Engineer: The target is UPF0200 protein TK1334 from Thermococci, with this sequence: MIVIVTGMPGSGKSKIVKEFEKRGFPSVSLGDIVREETLKRGLELTKENVAKVSIRLRQELGQNAVAKLAVEKVRALLKGSQVVVIDGVRSLDEVGTFRGAFPEENIIIVAVHTPPRQRFERLKARGRHDDPQTWEDFEERDWKELRFGIGGVIAMADYMLVNNGSREEYEAEVKKLVDEIISKL

The starting nanobody is: EVQLVESGGRLVRTGGSLRLSCAASGLTVSDYWMSWFRQAPGKEREVVADINPKSGETWHADFVKGRFTISRDNAKNTVYLQMNSLKPEDTAVYYCARIEFGDYYLLYHWGQGTQVTVSS

Folding the sequences together gives this model.
């Protein structure tokens, strides 16, 4: 079984990934694939170097390069686990790459929705270097994510959680959902 | 609205030369990774060359290295592809693209393309 976890930035999708990991199931992050490749090429993890490597990978392996590299990591993990979680999928073309590589696997898409204003306040309060500090920057980032295709992945989800209430309510719904998904093994 | 308009594609003989132009509007070409792609009939688009927005560093695919050169004229807001020693296998529709980068994802904005045909 492969579980694709998706959601707009600041939605709280990481709680789902962490819950699967607490159950002993490994995860693969597509963002980590690019960062690992950057380091393998002897480059520091800067925005410029990650961008350059992202471009070169697609020149070398085609437009689904990151998903293709992730396929090999997922294949190795499936030898030792009944469930592998994939994080950072942002297009249906990438979903199609995983479906084509694993035609016998059950592939489940799980999405998390949080209203844009709540996501903005969470990211602003988090205050990482790349987190938006103004609504205009947040909105630009959101539109960029939609242009990459994340909206299509979210719309095609088999399961949807809404994270617009208390942390405790959301964490309980995450545990319940993960129990339901695992019951289908 | 972002627009990329390629021009200069035509019929040329093997060994000939051609310069393609990509005029941009709604963006400044020096702010983005700019690229040339090509698509031959029945094939996927393949990257030919790109240019780094900040450094101006260029990259060329091995199958065109030494024959094709990407360049940029910031005053004209235009990207060029100088094509020398053309071969029949260079026959394709050539596309200009702006690359928009977000973390590890790329979004391409494509021009309409220009047809290059190389005859024997």
């Amino acid at each position: 079984m492969i579980v694709i976890v998706t959601g707009m930035p600041g939605s709280g999708k990481s709680k789902i990934v962490k819950e699967f990991e607490k159950r002993g199931f490994p995860s693969v992050s597509l963002g980590d694939i690019v960062r690992e490749e950057t380091l393998k090429r002897g480059l520091e993890l800067t925005k410029e170097n990650v961008a350059k490597v992202s471009i070169r990978l697609r020149q070398e392996l085609g437009q689904n390069a990151v998903a293709k590299l992730a396929v090999e990591k997922v294949r190795a993990l499936l030898k030792g686990s009944q469930v592998v979680v994939i994080d950072g999928v942002r297009s249906l073309d990438e979903v199609g790459t995983f479906r084509g590589a694993f035609p016998e696997e059950n592939i489940i898409i799980v999405a998390v929705h949080t209203p844009p204003r709540q996501r903005f306040e969470r990211l602003k309060a988090r205050g990482r270097h790349d987190d938006p500090q103004t609504w205009e920057d947040f909105e630009e980032r959101d539109w960029k994510e939609l242009r990459f295709g994340i909206g299509g992945v979210i719309a095609m989800a088999d399961y949807m959680l809404v994270n617009n209430g208390s942390r405790e309510e959301y964490e309980a719904e995450v545990k319940k959902l993960v129990d339901e998904i695992i019951s289908k093994l | 609205e972002v627009q990329l308009v390629e021009s200069g594609g035509r019929l040329v003989r093997t060994g000939g030369s051609l310069r393609l132009s990509c005029a941009a509007s709604g963006l400044t070409v020096s702010d983005y990774w700019m690229s040339w792609f090509r698509q031959a009939p029945g094939k996927e688009r393949e990257v030919v060359a790109d240019i780094n927005p900040k450094s101006g560093e260029t990259w060329h695919a091995d199958f065109v290295k030494g024959r094709f050169t990407i360049s940029r004229d910031n005053a004209k807001n235009t990207v060029y592809l100088q094509m020398n020693s053309l071969k029949p296998e260079d026959t394709a529709v050539y596309y200009c693209a702006r690359i928009e980068f977000g973390d590890y994802y790329l979004l391409y904005h494509w021009g309409q393309g220009t047809q290059v045909t190389v005859s024997s």

Analyst: All structures and binding changes here are computed predictions, not laboratory measurements.

Engineer: With residues numbered sequentially along each chain, the first trial is F101V, in the binder's CDR3. How does it fare?

Analyst: It is a predicted gain. The phenylalanine rests against the target's A51, while valine keeps that contact and adds the target's I55. A compact, branched side chain seems to fit this helical surface better than a ring. V101 becomes part of the parent sequence, the best design so far, on which the next mutation is made.

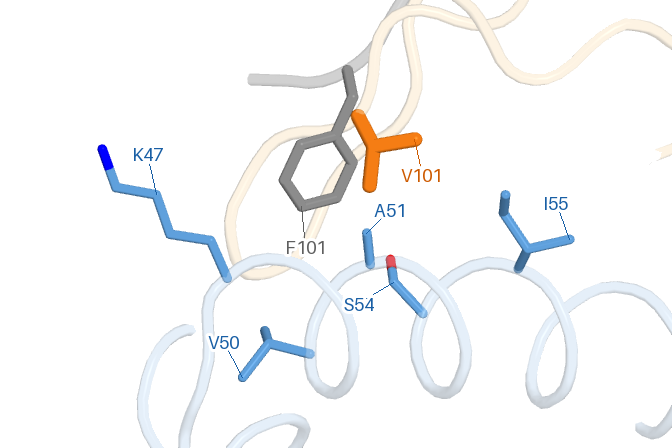
F101V is shown with the old side chain in gray, the new one in orange, and target residues including A51 and I55 in blue. In every panel, a dashed line is a polar contact in that particular model; some don't hold up in repeat predictions, and the text doesn't count them.

Engineer: What does N52E do in CDR2?

Analyst: It is predicted to be advantageous, and it is kept. The asparagine only grazes the target's E48, whereas glutamate forms salt bridges with the target's K52 and R56. A longer, acidic side chain suits this basic patch, though this trial cannot separate the effect of reach from that of charge.

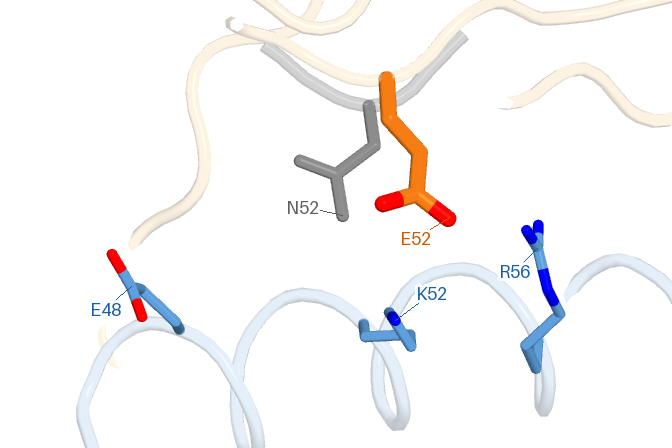
N52E is shown beside the target's E48, K52 and R56.

Engineer: And G102I, in CDR3?

Analyst: That gives a large predicted gain. Glycine has no lasting contact with the target, but isoleucine lies against the target's R141, K144 and F148. Arginine and lysine have long hydrocarbon stems, so together with an aromatic ring they can cradle a hydrophobic side chain.

Neighbouring contacts shift too. The binder's Y104 trades packing against the target's G88 and R90 for V66, and the binder's Y105 picks up hydrogen bonds to the target's E94 and G88 backbone. The benefit probably comes from covering an unused surface, perhaps helped by the loop resettling. I102 joins the parent sequence.

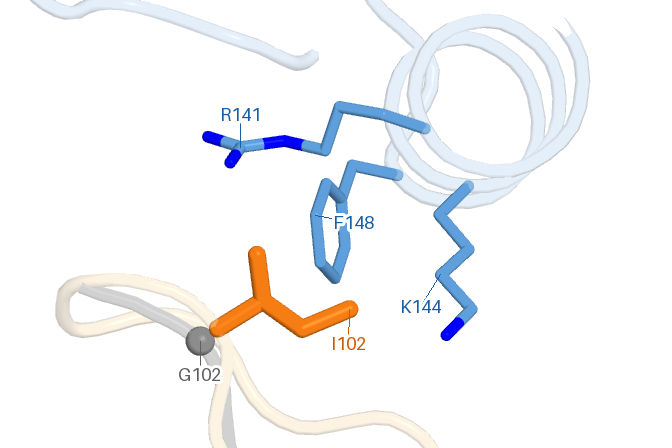
G102I is shown with the target's R141, K144 and F148.

Engineer: What happens next door, with D103Y?

Analyst: The result is a poorer predicted binder, so D103 stays. The aspartate makes a salt bridge with the target's R90. Tyrosine gives that up to lean on the target's D130 and hydrogen bond with its R141, which apparently does not repay the lost charge pair.

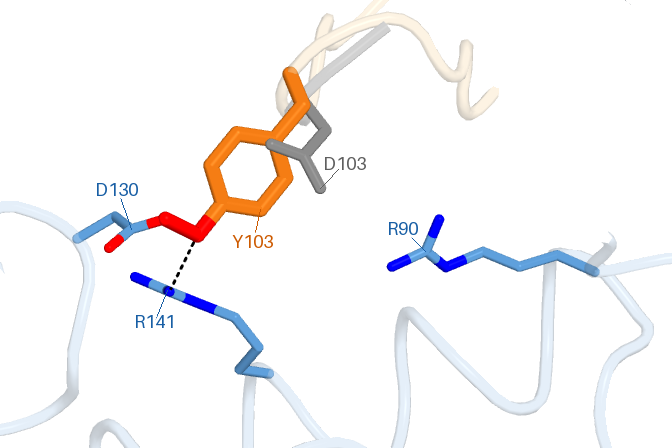
D103Y is shown among the target's R90, D130 and R141.

Engineer: How about Y104F, which removes a hydroxyl in CDR3?

Analyst: It is predicted to be tolerated, with no clear change. Tyrosine nestles against the target's L30, G31, V34 and V66 and hydrogen bonds to its G88 backbone. Phenylalanine keeps the contacts with G31 and V34, along with a backbone hydrogen bond to the target's R58. That suggests the hydroxyl is dispensable. With nothing gained, the parent sequence retains Y104.

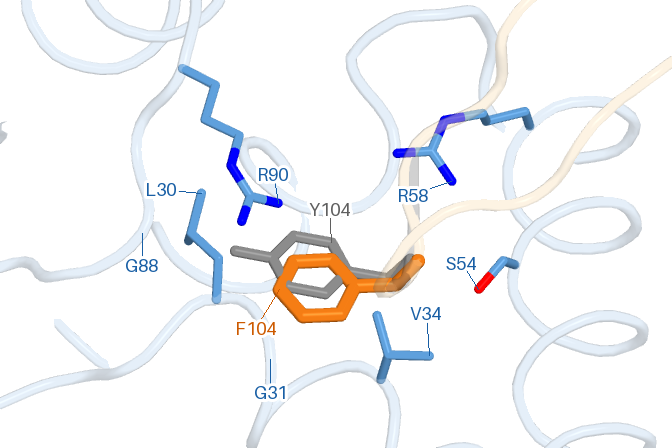
Y104F is shown with target residues including L30, G31, V34, R58 and G88.

Engineer: What comes of L106N, further along the same loop?

Analyst: A predicted loss, and the mutation is dropped. Leucine packs against the target's I55 and R58. Asparagine still meets R58 and adds a hydrogen bond to the target's S54, but the I55 contact disappears. A polar amide is probably a poor substitute for hydrophobic packing here, since it must give up bonds to water to enter the interface.

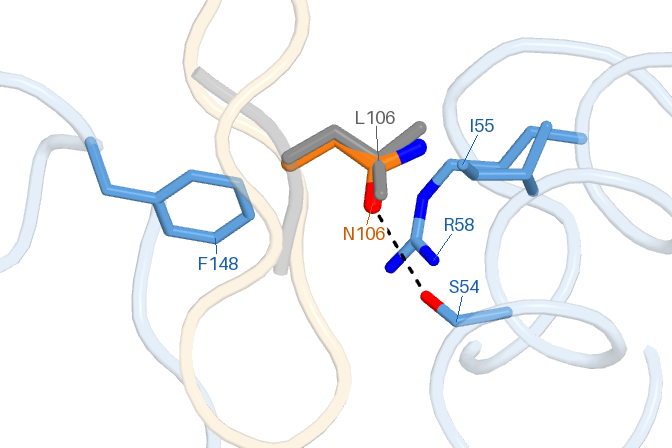
L106N is shown near the target's S54, I55, R58 and F148.

Engineer: Back in CDR2, what is the effect of E52L?

Analyst: It is predicted to be damaging. Glutamate both lies along the target's K52 and pairs with its charge, while leucine preserves only the packing. The cost could come from the missing salt bridge or from placing a purely hydrophobic group in charged surroundings. The binder keeps E52.

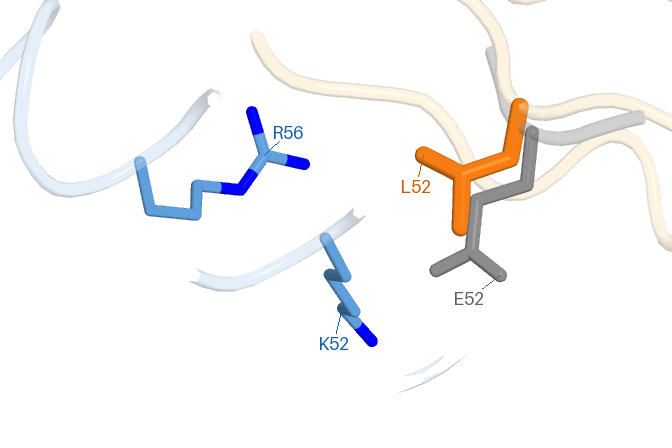
E52L is shown next to the target's K52 and R56.

Engineer: How does L106D compare with the parent sequence?

Analyst: It is a far poorer predicted binder, so this CDR3 position remains leucine. Like asparagine, aspartate loses the target's I55, stays against its R58 and hydrogen bonds to its S54. It even forms a salt bridge with R58. Meanwhile, the binder's D103 ends up near the like charge of the target's E145.

A likely reading is that stripping water from a carboxylate costs even more than it does for an amide. A new salt bridge need not pay for itself at a site suited to a hydrophobic residue.

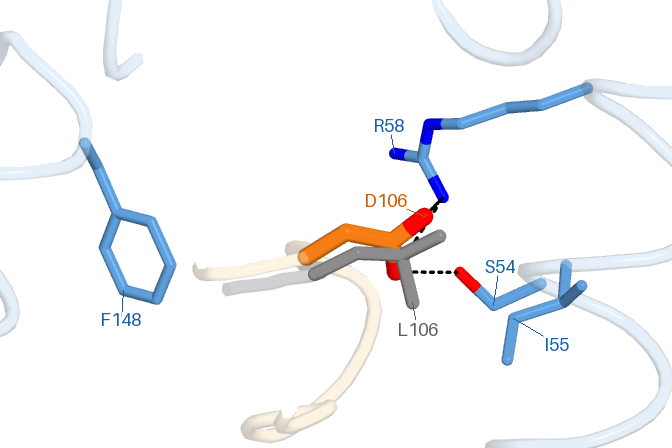
L106D is shown with the target's S54, I55, R58 and F148.

Engineer: What about W59N, in CDR2?

Analyst: Predicted binding is about unchanged. Tryptophan spans the target's R56 and Q59, and the much smaller asparagine touches only R56. Neither the large ring nor its contact with Q59 appears essential, but the swap offers no advantage, so W59 stays.

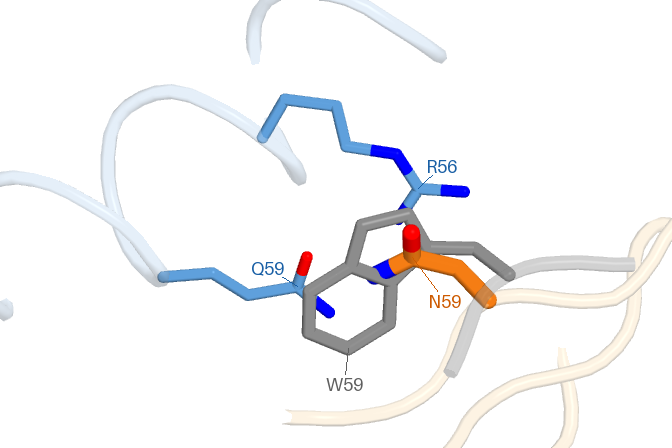
W59N is shown beside the target's R56 and Q59.

Engineer: Where does D103W, in CDR3, come out?

Analyst: It brings a predicted loss and is not carried forward. Tryptophan lies against the target's R90 in place of aspartate's salt bridge, and the binder's I102 loses its contact with the target's R141. Aromatic rings can stack well on arginine, yet both aromatics tried here fall short, which points to a preference for a small acidic residue.

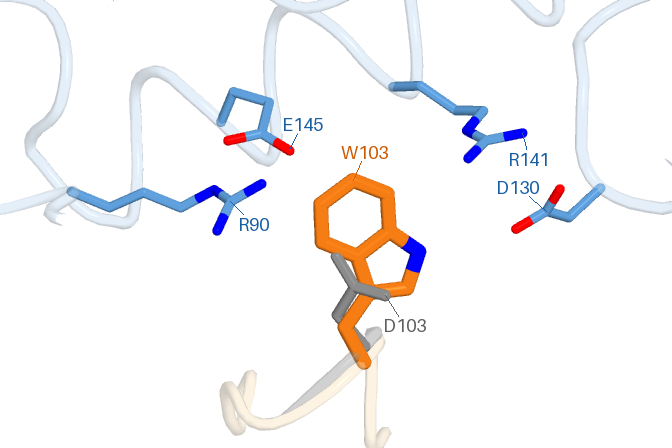
D103W is shown among the target's R90, D130, R141 and E145.

Engineer: And Y105H, in the same loop?

Analyst: That mutation is predicted to be neutral. Tyrosine packs with the target's R90, E94 and F148 and hydrogen bonds to its E94 and G88 backbone. Histidine retains just the packing with R90 and F148. The hydrogen bonds seem to add little overall, perhaps because water can satisfy the same groups. The parent sequence keeps Y105.

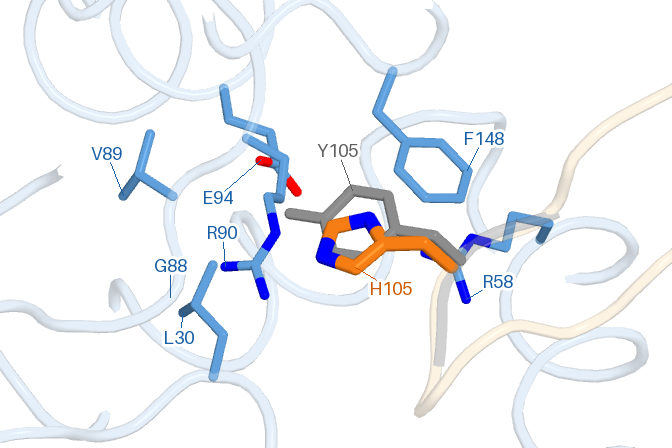
Y105H is shown with target residues including G88, R90, E94 and F148.

Engineer: What does W59T do in CDR2?

Analyst: It makes a poorer predicted binder and is set aside. Where tryptophan covers the target's R56 and Q59, threonine only brushes R56. Asparagine also loses Q59 but holds on to R56 and is tolerated, so contact with R56 may be what matters at this position.

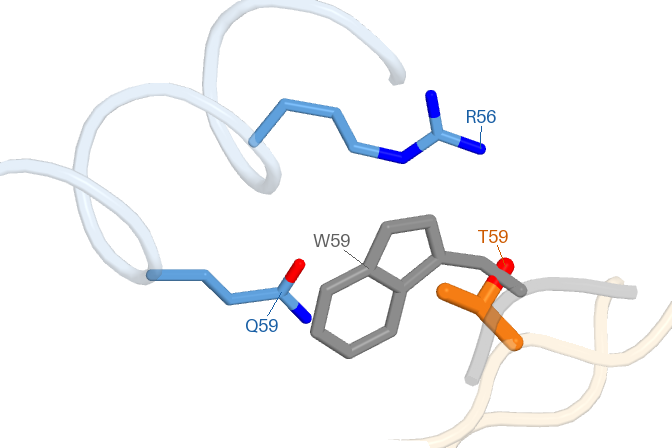
W59T is shown near the target's R56 and Q59.

Engineer: How does V101L fare in CDR3?

Analyst: It is predicted to be damaging, and valine stays. Valine meets the target's A51 and I55, but leucine meets only A51, as the starting phenylalanine does. Hydrophobicity alone seems insufficient. Valine branches closer to the backbone, which may place a methyl group where it can reach I55.

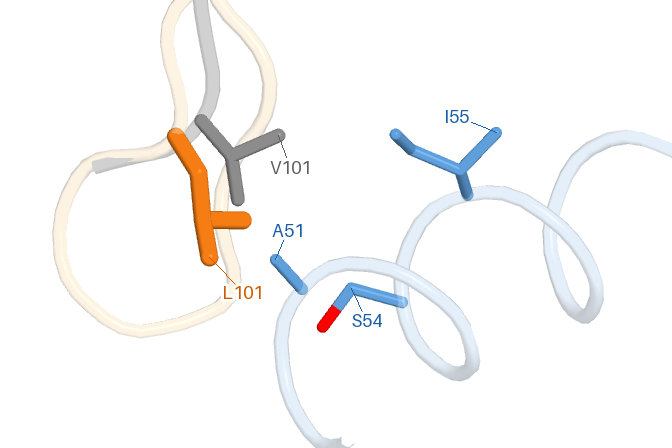
V101L is shown with the target's A51, S54 and I55.

Engineer: And V101W at that position?

Analyst: That is a predicted loss as well, leaving the parent sequence as it is. Tryptophan spreads over the target's K47, V50 and A51 and hydrogen bonds to its S54, but gives up valine's contact with I55. Phenylalanine, leucine and tryptophan all miss I55 and all trail valine, so a close fit there appears to be worth more than a wider footprint.

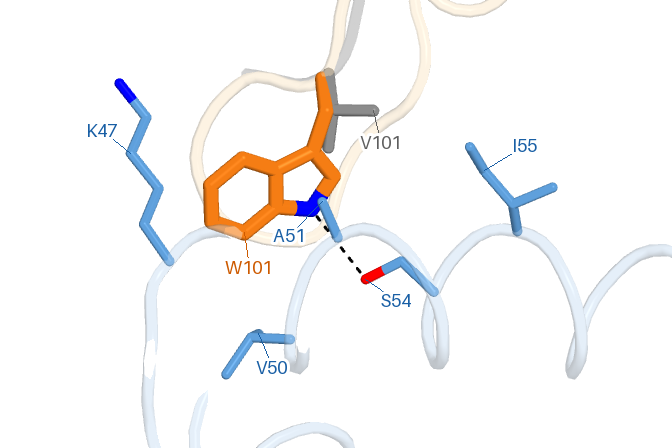
V101W is shown among the target's K47, V50, A51, S54 and I55.

Engineer: What is the outcome of E52Q, in CDR2?

Analyst: It is predicted to be tolerated, about level with the parent sequence, which keeps E52. Glutamine hardly touches the target's K52, so glutamate's packing and salt bridge both go without evident cost. Charge therefore cannot be the whole explanation at this position. Glutamate and glutamine share a length and polarity that neither asparagine nor leucine combines, and that may be the preference, though the contacts do not show why.

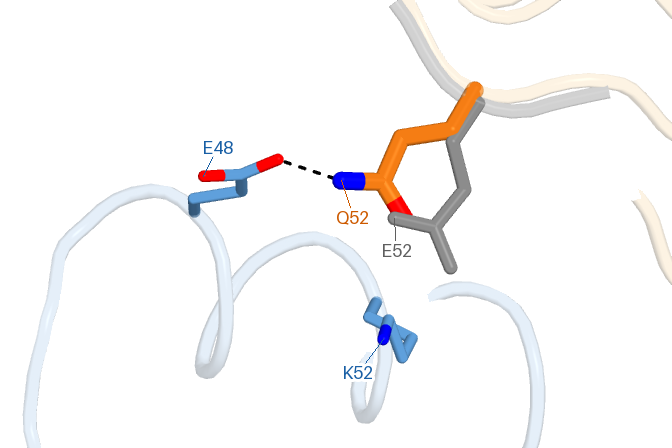
E52Q is shown beside the target's E48 and K52.

Engineer: What about Y105G, in CDR3?

Analyst: There is no clear predicted gain or loss, and Y105 is retained. Tyrosine's packing and hydrogen bonds vanish, leaving glycine only glancing contact with the target's R58, R90 and F148. New backbone hydrogen bonds run from the binder's I102 to the target's R90 and from the binder's Y108 to the target's R147. These may compensate, but the contacts do not fully explain why so large a side chain can be spared.

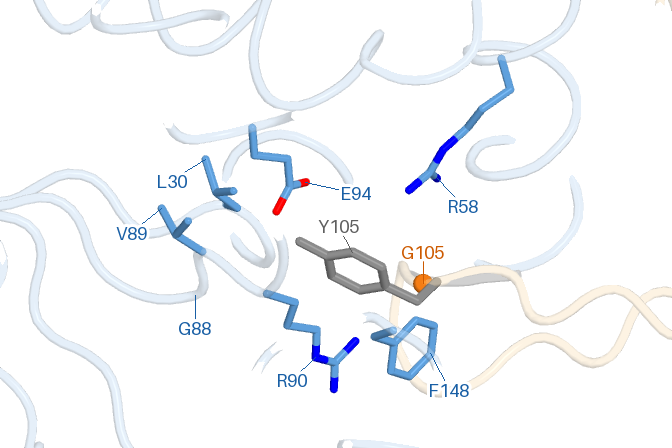
Y105G is shown with target residues including R58, G88, R90, E94 and F148.

Engineer: Which design ranks best overall?

Analyst: The one carrying F101V, N52E and G102I. It is a far better predicted binder than the starting nanobody, and its interface is modelled with confidence.

Its sequence is: EVQLVESGGRLVRTGGSLRLSCAASGLTVSDYWMSWFRQAPGKEREVVADIEPKSGETWHADFVKGRFTISRDNAKNTVYLQMNSLKPEDTAVYYCARIEVIDYYLLYHWGQGTQVTVSS

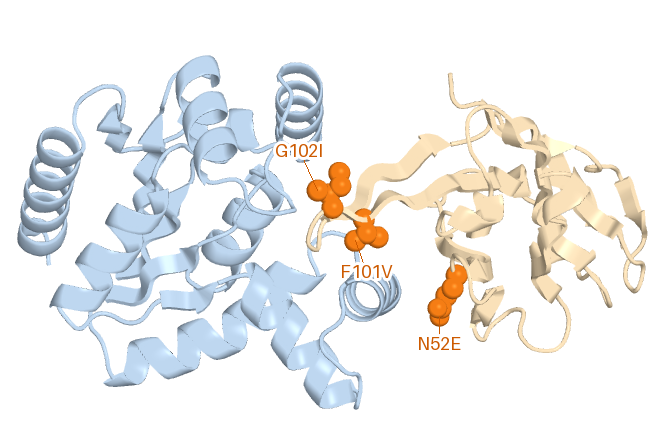
The whole final complex is shown with the target in pale blue, the binder in pale orange, and the side chains changed by F101V, N52E and G102I as orange spheres.

Engineer: So what does this target want from a binder?

Analyst: The predictions favor an interface carried by well-fitted hydrophobic side chains in CDR3. That means a compact valine at 101 against the target's A51 and I55, isoleucine at 102 against its R141, K144 and F148, and leucine at 106 against its I55 and R58. Among these, aspartate at 103 is preferred opposite the target's R90. Either tyrosine or phenylalanine serves at binder position 104, while 105 is permissive despite looking well connected.

In CDR2, they favor a long polar residue at 52, either glutamate or glutamine, and a residue at 59 that stays against the target's R56, as tryptophan and asparagine do.

The binder residues they disfavor are larger side chains at 101, glycine at 102, aromatics at 103, asparagine or leucine at 52, threonine at 59, and asparagine or especially aspartate at 106. At both 101 and 106, new polar contacts are not predicted to make up for losing the fit against the target's I55.